# Shaping a minibinder against a Microcoleus glycosyltransferase

The target is a glycosyltransferase from an unclassified Microcoleus, possibly just one domain of it. Its site consists of a β-strand with neighbouring loops and helices.

Target sequence: MKEEQLQKVALTITHAGMNTTLESLSYGVPLVAIPVANDQPGIAARIAYTGVGEVVSLKELSVAKLRSTIETVLTQDSYKQRAIQMQGGSSSLMSLP

Starting binder, 63 residues: MTDKELAKRLAKRLAERGAFIKITEDGDVIFEGFSPEEKEEFLEFLAEVLEKYKKYIEEKRKQ

A model of the two together, with the target as the first chain:
């Protein structure tokens, strides 16, 4: 069951904490980030800049915005391709500001 | 009751340590740090996106 049903994750939705972000990228998983506080806005900006995901700010936050953002990241192959590129390297470029 | 209020509740829950939502390649959803009632509520809001994603996966198989 587990071997045939690899629980491959297609998308992580998170507040853009460093640990969760790096974990997702280590598996080649793109992100939708909703930054709230601390270092999250900076991490979220990197997610968007590198093309591994998209950001929904608290000001823009709505169910409709979140749905459209999730759909975009899930159905545009570029996000996954970029996340895989980050996985394959040491990830040093994105893990250190 | 606005969509914005519901989305803000989602953001507040995601801000809790260790919380996340993941969508699988089969269109299933994994929640961490959510109550069963919250999971059901947010699954309802995700339903439309998950349906579109499942159709996208199916179309990709044909290509």

The binder's first strand pairs with target residues A10 to I13. Its first helix lies across target H15, V36 and L61, and its second follows the target from V63 to D77. All structures and outcomes here come from comparing computed models, and none is measured.

## The paired strand and flanking helices

Problem: What does K22→R + E25→D + F45→R do? Binder K22, on the strand, touches target V9 and T12; E25, in a loop, meets target K8 and A10; F45, on the second helix, meets target V63 and R67.

Solution: The modelled interface improves, and this variant becomes the working design. R22 additionally reaches target M1 and L6, hydrogen-bonds to target T12 and forms a salt bridge with target E23. D25 retains target K8, and R45 target V63. The reach of R22 may explain the gain, but no edit is isolated.

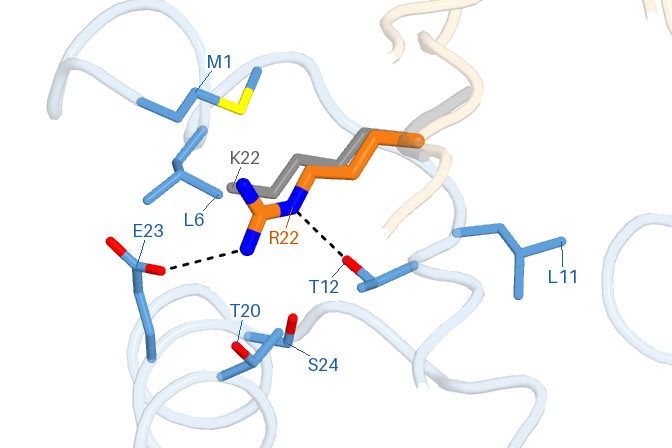
K22→R beside target M1, L6, T12 and E23, with the old side chain gray, the new one orange and target residues blue. Only one of the repeated predictions is pictured each time, with dashes for its possible hydrogen bonds; some don't hold up in repeat predictions, and the text doesn't count them.

Problem: On the second helix, binder V49 rests against target I70 and E71. How does V49→Y fare?

Solution: It underperforms in silico. Tyrosine adds target R67, but binder contacts with target I34, L61 and V63 are lost elsewhere, suggesting that the large ring changes how both helices sit.

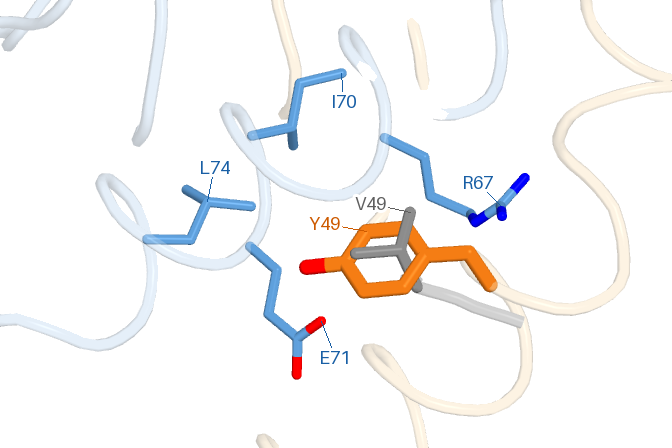
V49→Y among target R67, I70, E71 and L74.

Problem: In the first helix, binder D3 touches target V63, while A11 only grazes target L58 and L61. What follows from D3→N + A11→N?

Solution: The calculation disfavors it. N3 keeps target V63 and N11 meets target L58, but binder L10 and L14 leave target L61 and I34, respectively. A polar amide may sit poorly among leucines, though either edit could be responsible.

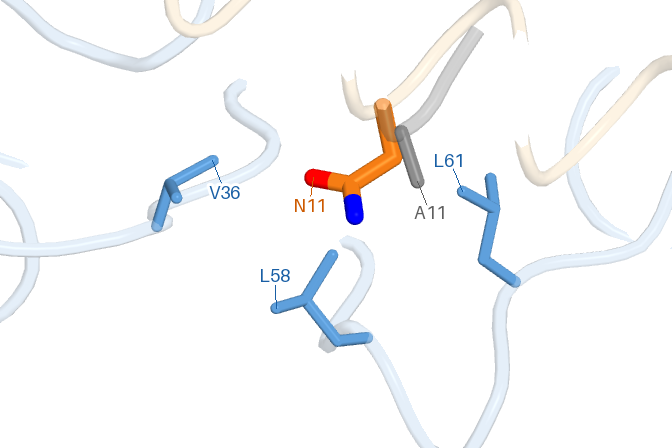
A11→N near target V36, L58 and L61.

Problem: Binder R22 bridges to target E23, I23 pairs its backbone with target A10 and L11, and Y53 leans on target L74. What happens with R22→T + I23→P + Y53→S?

Solution: The modelled interface deteriorates sharply, and the binder can no longer be placed reliably. Proline lacks the amide hydrogen that strand pairing uses, making it a plausible cause, but the other edits may contribute.

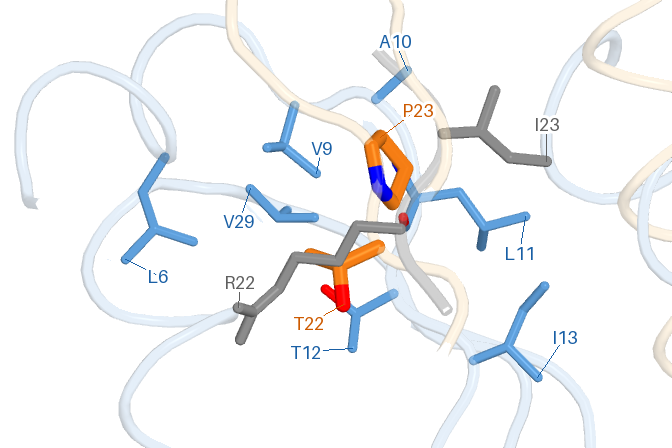
R22→T + I23→P laid onto the earlier design's pose, beside target V9, A10, L11 and T12.

Problem: How about L14→E + I21→L + Y53→H? Binder L14, on the first helix, contacts target T14, H15 and I34; I21 pairs with target I13; Y53 touches target L74.

Solution: This variant is strongly disfavored. L21 and H53 keep those partners, but E14 retains only target H15, and binder Y56 loses its hydrogen bond to target T75. Placing a charge on a largely nonpolar patch may be part of the cost.

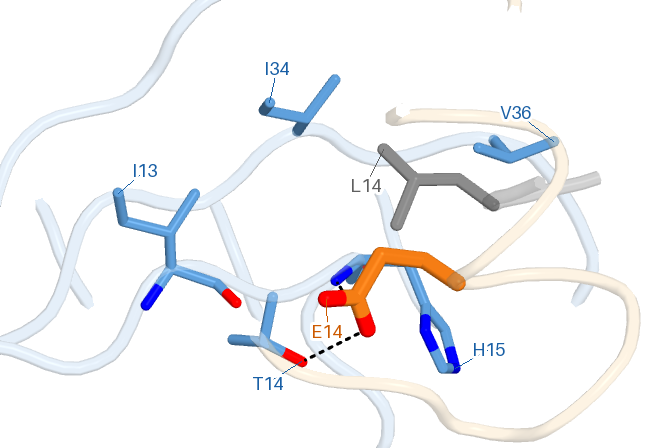
L14→E beside target T14, H15 and I34.

## The helices against the target's loops

Problem: Binder D3 is an acid lying against nonpolar target V63. What does D3→V do alone?

Solution: It underperforms the working design in silico. Valine still touches target V63, and backbone hydrogen bonds to target H15 and R67 even appear elsewhere. The contacts do not explain this result.

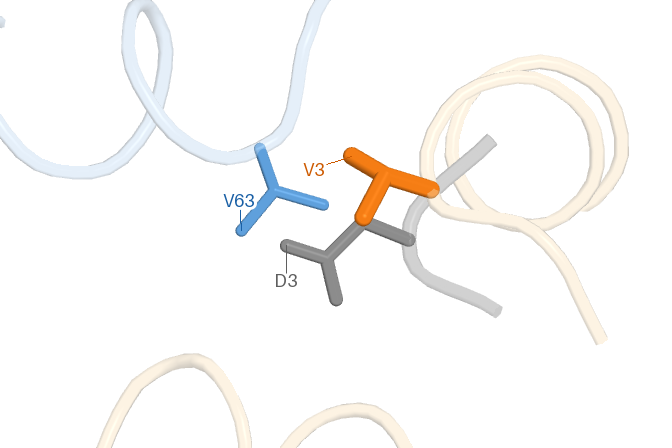
D3→V next to target V63.

Problem: Binder A7, on the first helix, scarcely reaches target L61, S62 and V63. Y56, on the second, hydrogen-bonds to target T75 and D77. Where does A7→M + Y56→F lead?

Solution: The calculation favors it, and both edits enter the working design. M7 settles against target L61, S62 and V63, while F56 stays on target T75 without the hydrogen bonds. Methionine plausibly fills space that alanine leaves empty, although the two effects cannot be separated.

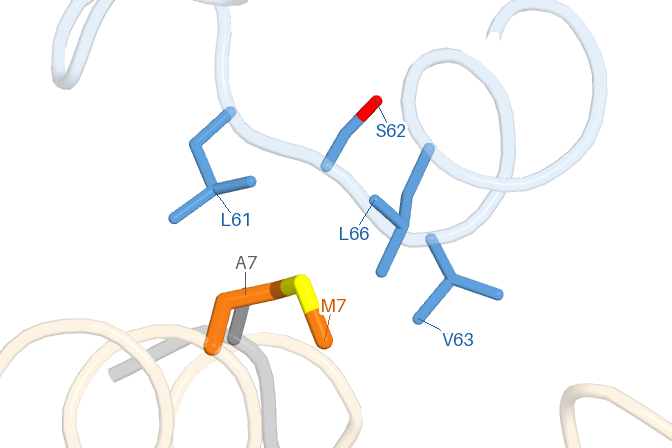
A7→M with target L61, S62, V63 and L66.

Problem: What comes of L14→N + Y53→H? Binder L14 now lies against target T14 and I34, with a backbone hydrogen bond to target H15, and Y53 rests on target L74.

Solution: The modelled interface deteriorates greatly. N14 holds only target H15. H53 keeps target L74, but nearby binder F56 leaves target T75. Reduced nonpolar coverage at either edited position could be responsible.

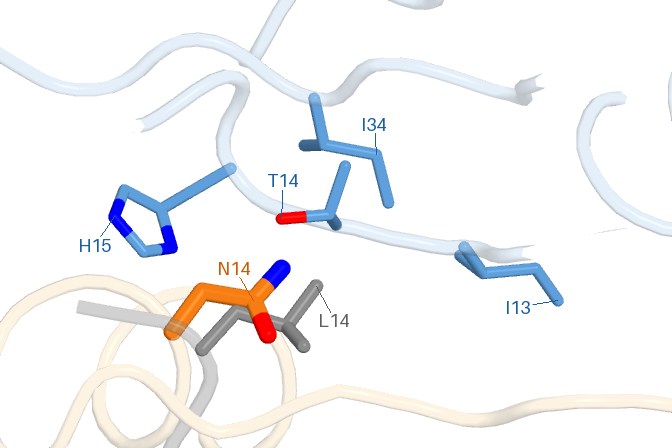
L14→N near target I13, T14, H15 and I34.

Problem: Take the same leucine, facing target T14, H15 and I34. What is the effect of L14→M?

Solution: This variant outperforms in silico and becomes the working design. M14 spans target I13, T14, H15 and I34, and binder F20 gains contact with target T14. Here a single edit earns the credit, probably because a flexible, unbranched chain follows the patch while remaining nonpolar.

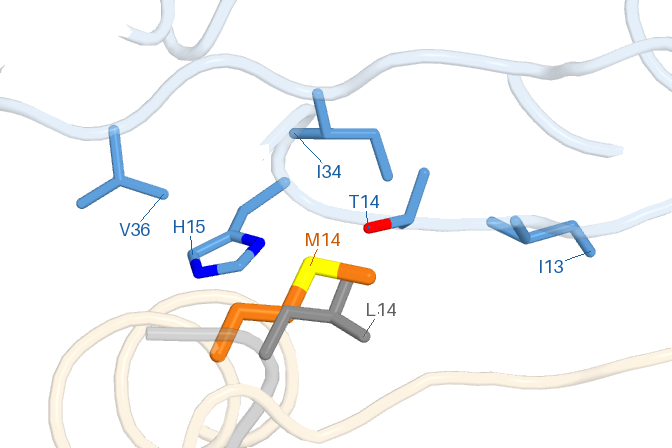
L14→M amid target I13, T14, H15 and I34.

## Strand side chains and the second helix

Problem: On the strand, binder F20 touches target T14, while R22 covers target M1, L6 and V9 and bonds to target T12 and E23. How does F20→Y + R22→L compare?

Solution: It comes out about level and is not kept. Y20 turns to target M1 and hydrogen-bonds to target Q5; L22 meets target Q5, V9 and T12. Either these contacts offset the lost salt bridge, or that bridge matters little.

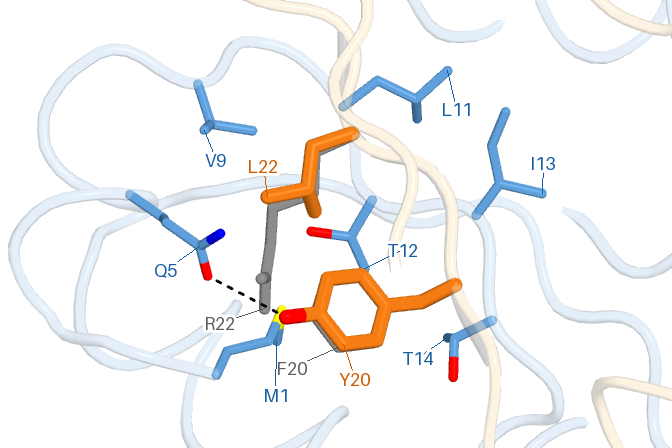
F20→Y + R22→L with target M1, Q5, V9, T12 and T14.

Problem: Binder R45 lies against target V63 and makes a backbone hydrogen bond with target R67. What does R45→K bring?

Solution: The modelled interface is essentially unchanged, so R45 stays. Lysine makes the same contacts, as seems reasonable for another long, positive side chain.

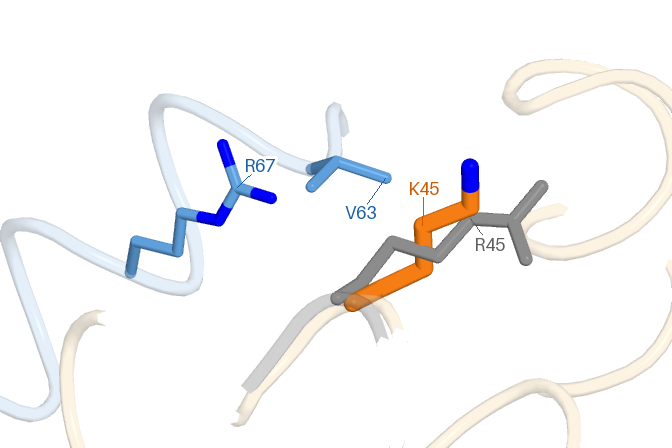
R45→K beside target V63 and R67.

Problem: Binder M14 covers target I13, T14, H15 and I34, and F56 touches target T75. What happens with M14→R + F56→A?

Solution: It underperforms by a wide margin in silico. R14 loses both target isoleucines, A56 finds no lasting partner, and binder I23 and V49 leave target L74 and I70, respectively. Nonpolar packing appears to suffer along both helices.

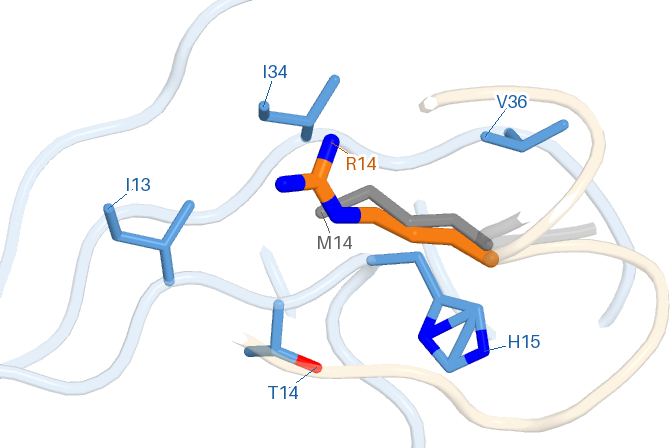
M14→R near target I13, T14, H15 and I34.

Problem: What about F20→Q + I21→L + K60→R? Binder F20 and I21 contact target T14 and I13, and K60, on the second helix, forms a salt bridge with target D77.

Solution: The calculation heavily disfavors it. The binder shifts, and R60 makes no stable contact, although Q20 gains a hydrogen bond to target T20 and L21 stays paired. Losing the salt bridge may matter, as may losing isoleucine's strand-friendly β-branching.

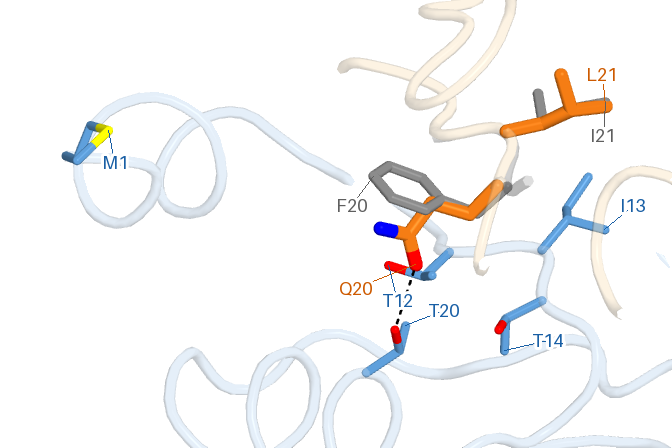
F20→Q + I21→L alongside target I13, T14 and T20.

## Around the target's strand

Problem: Binder M14 spans target I13 to H15 and I34, A15 skims target V36, and R22 bonds to target T12 and E23. How does M14→Q + A15→K + R22→M fare?

Solution: The modelled interface deteriorates markedly. Q14 hydrogen-bonds to the backbone of target H15 but abandons the isoleucines. K15 meets target V36, and M22 keeps arginine's packing without its polar bonds. The pattern echoes the other polar edits at binder position 14, without proving the cause.

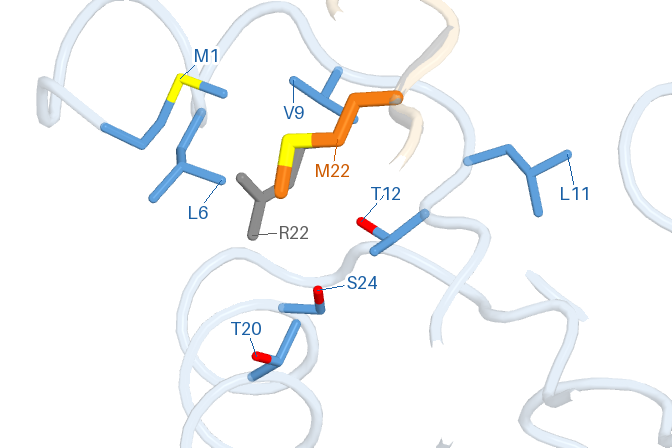
R22→M among target M1, L6, V9 and T12.

Problem: Binder R22 reaches target M1, L6, V9, T12 and E23, while Y53 sits on target L74. What does R22→I + Y53→P do?

Solution: It is strongly disfavored by the calculation. I22 touches only target V9. P53 still meets target L74, but binder I23 loses it, and M14 slips off target I13 and I34. Proline may distort the second helix, compounding isoleucine's shorter reach.

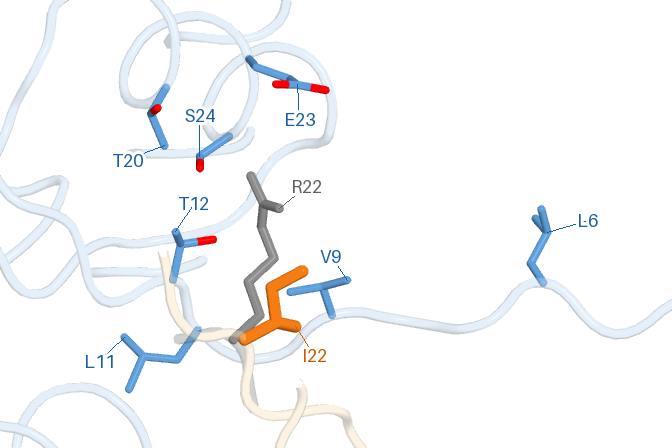
R22→I near target L6, V9, T12 and E23.

Problem: The ring of binder F20 rests on target T14. What follows from F20→L?

Solution: The calculation shows no real preference, and F20 remains. L20 merely brushes target I13 and T20, which suggests that the ring's contact contributes little.

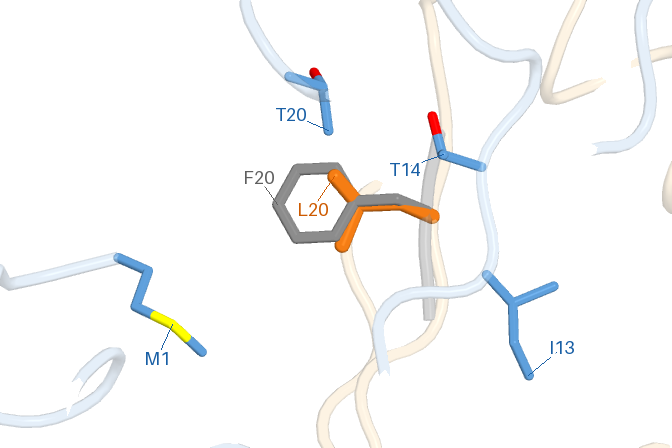
F20→L with target M1, I13, T14 and T20.

## The whole interface

The best design carries A7→M + L14→M + K22→R + E25→D + F45→R + Y56→F. It far outperforms the start in silico, and its interface is predicted with confidence.

Final sequence: MTDKELMKRLAKRMAERGAFIRITDDGDVIFEGFSPEEKEEFLERLAEVLEKYKKFIEEKRKQ

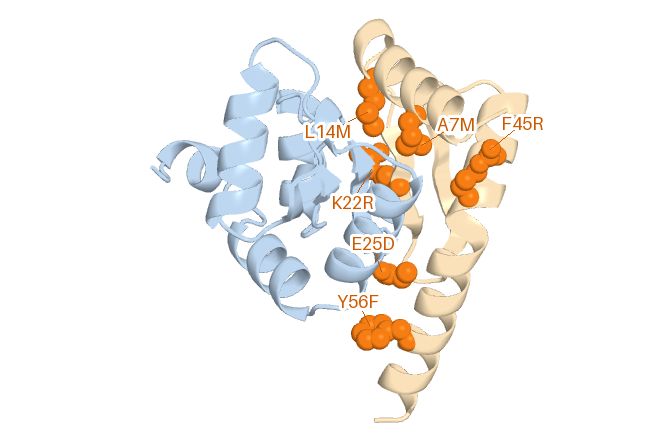
The final complex, with the target pale blue, the binder pale orange and side chains that differ from the start as orange spheres.

The predictions favor a binder anchored by backbone pairing, with I21, I23 and D25 running along target K8 to I13. Arginine suits binder position 22, where it combines packing with polar bonds, though leucine does about as well when accompanied by Y20.

On the first helix, they favor long, flexible, nonpolar side chains: M14 against target I13 and I34, and M7 against target L61, V63 and L66, with only M14 tested alone. On the second, the favored design places compact V49 on target I70, aromatic Y53 and F56 on target L74 and T75, and lysines K52 and K60 opposite target E71 and D77. Binder position 20 tolerates leucine, and position 45 lysine.

The calculation argues directly against valine at binder position 3 and tyrosine at 49. From combined edits, and so less certainly, it also argues against polar or charged residues at 14, leucine at 21, shrinking the aromatics at 53 and 56, and proline in the paired strand or second helix.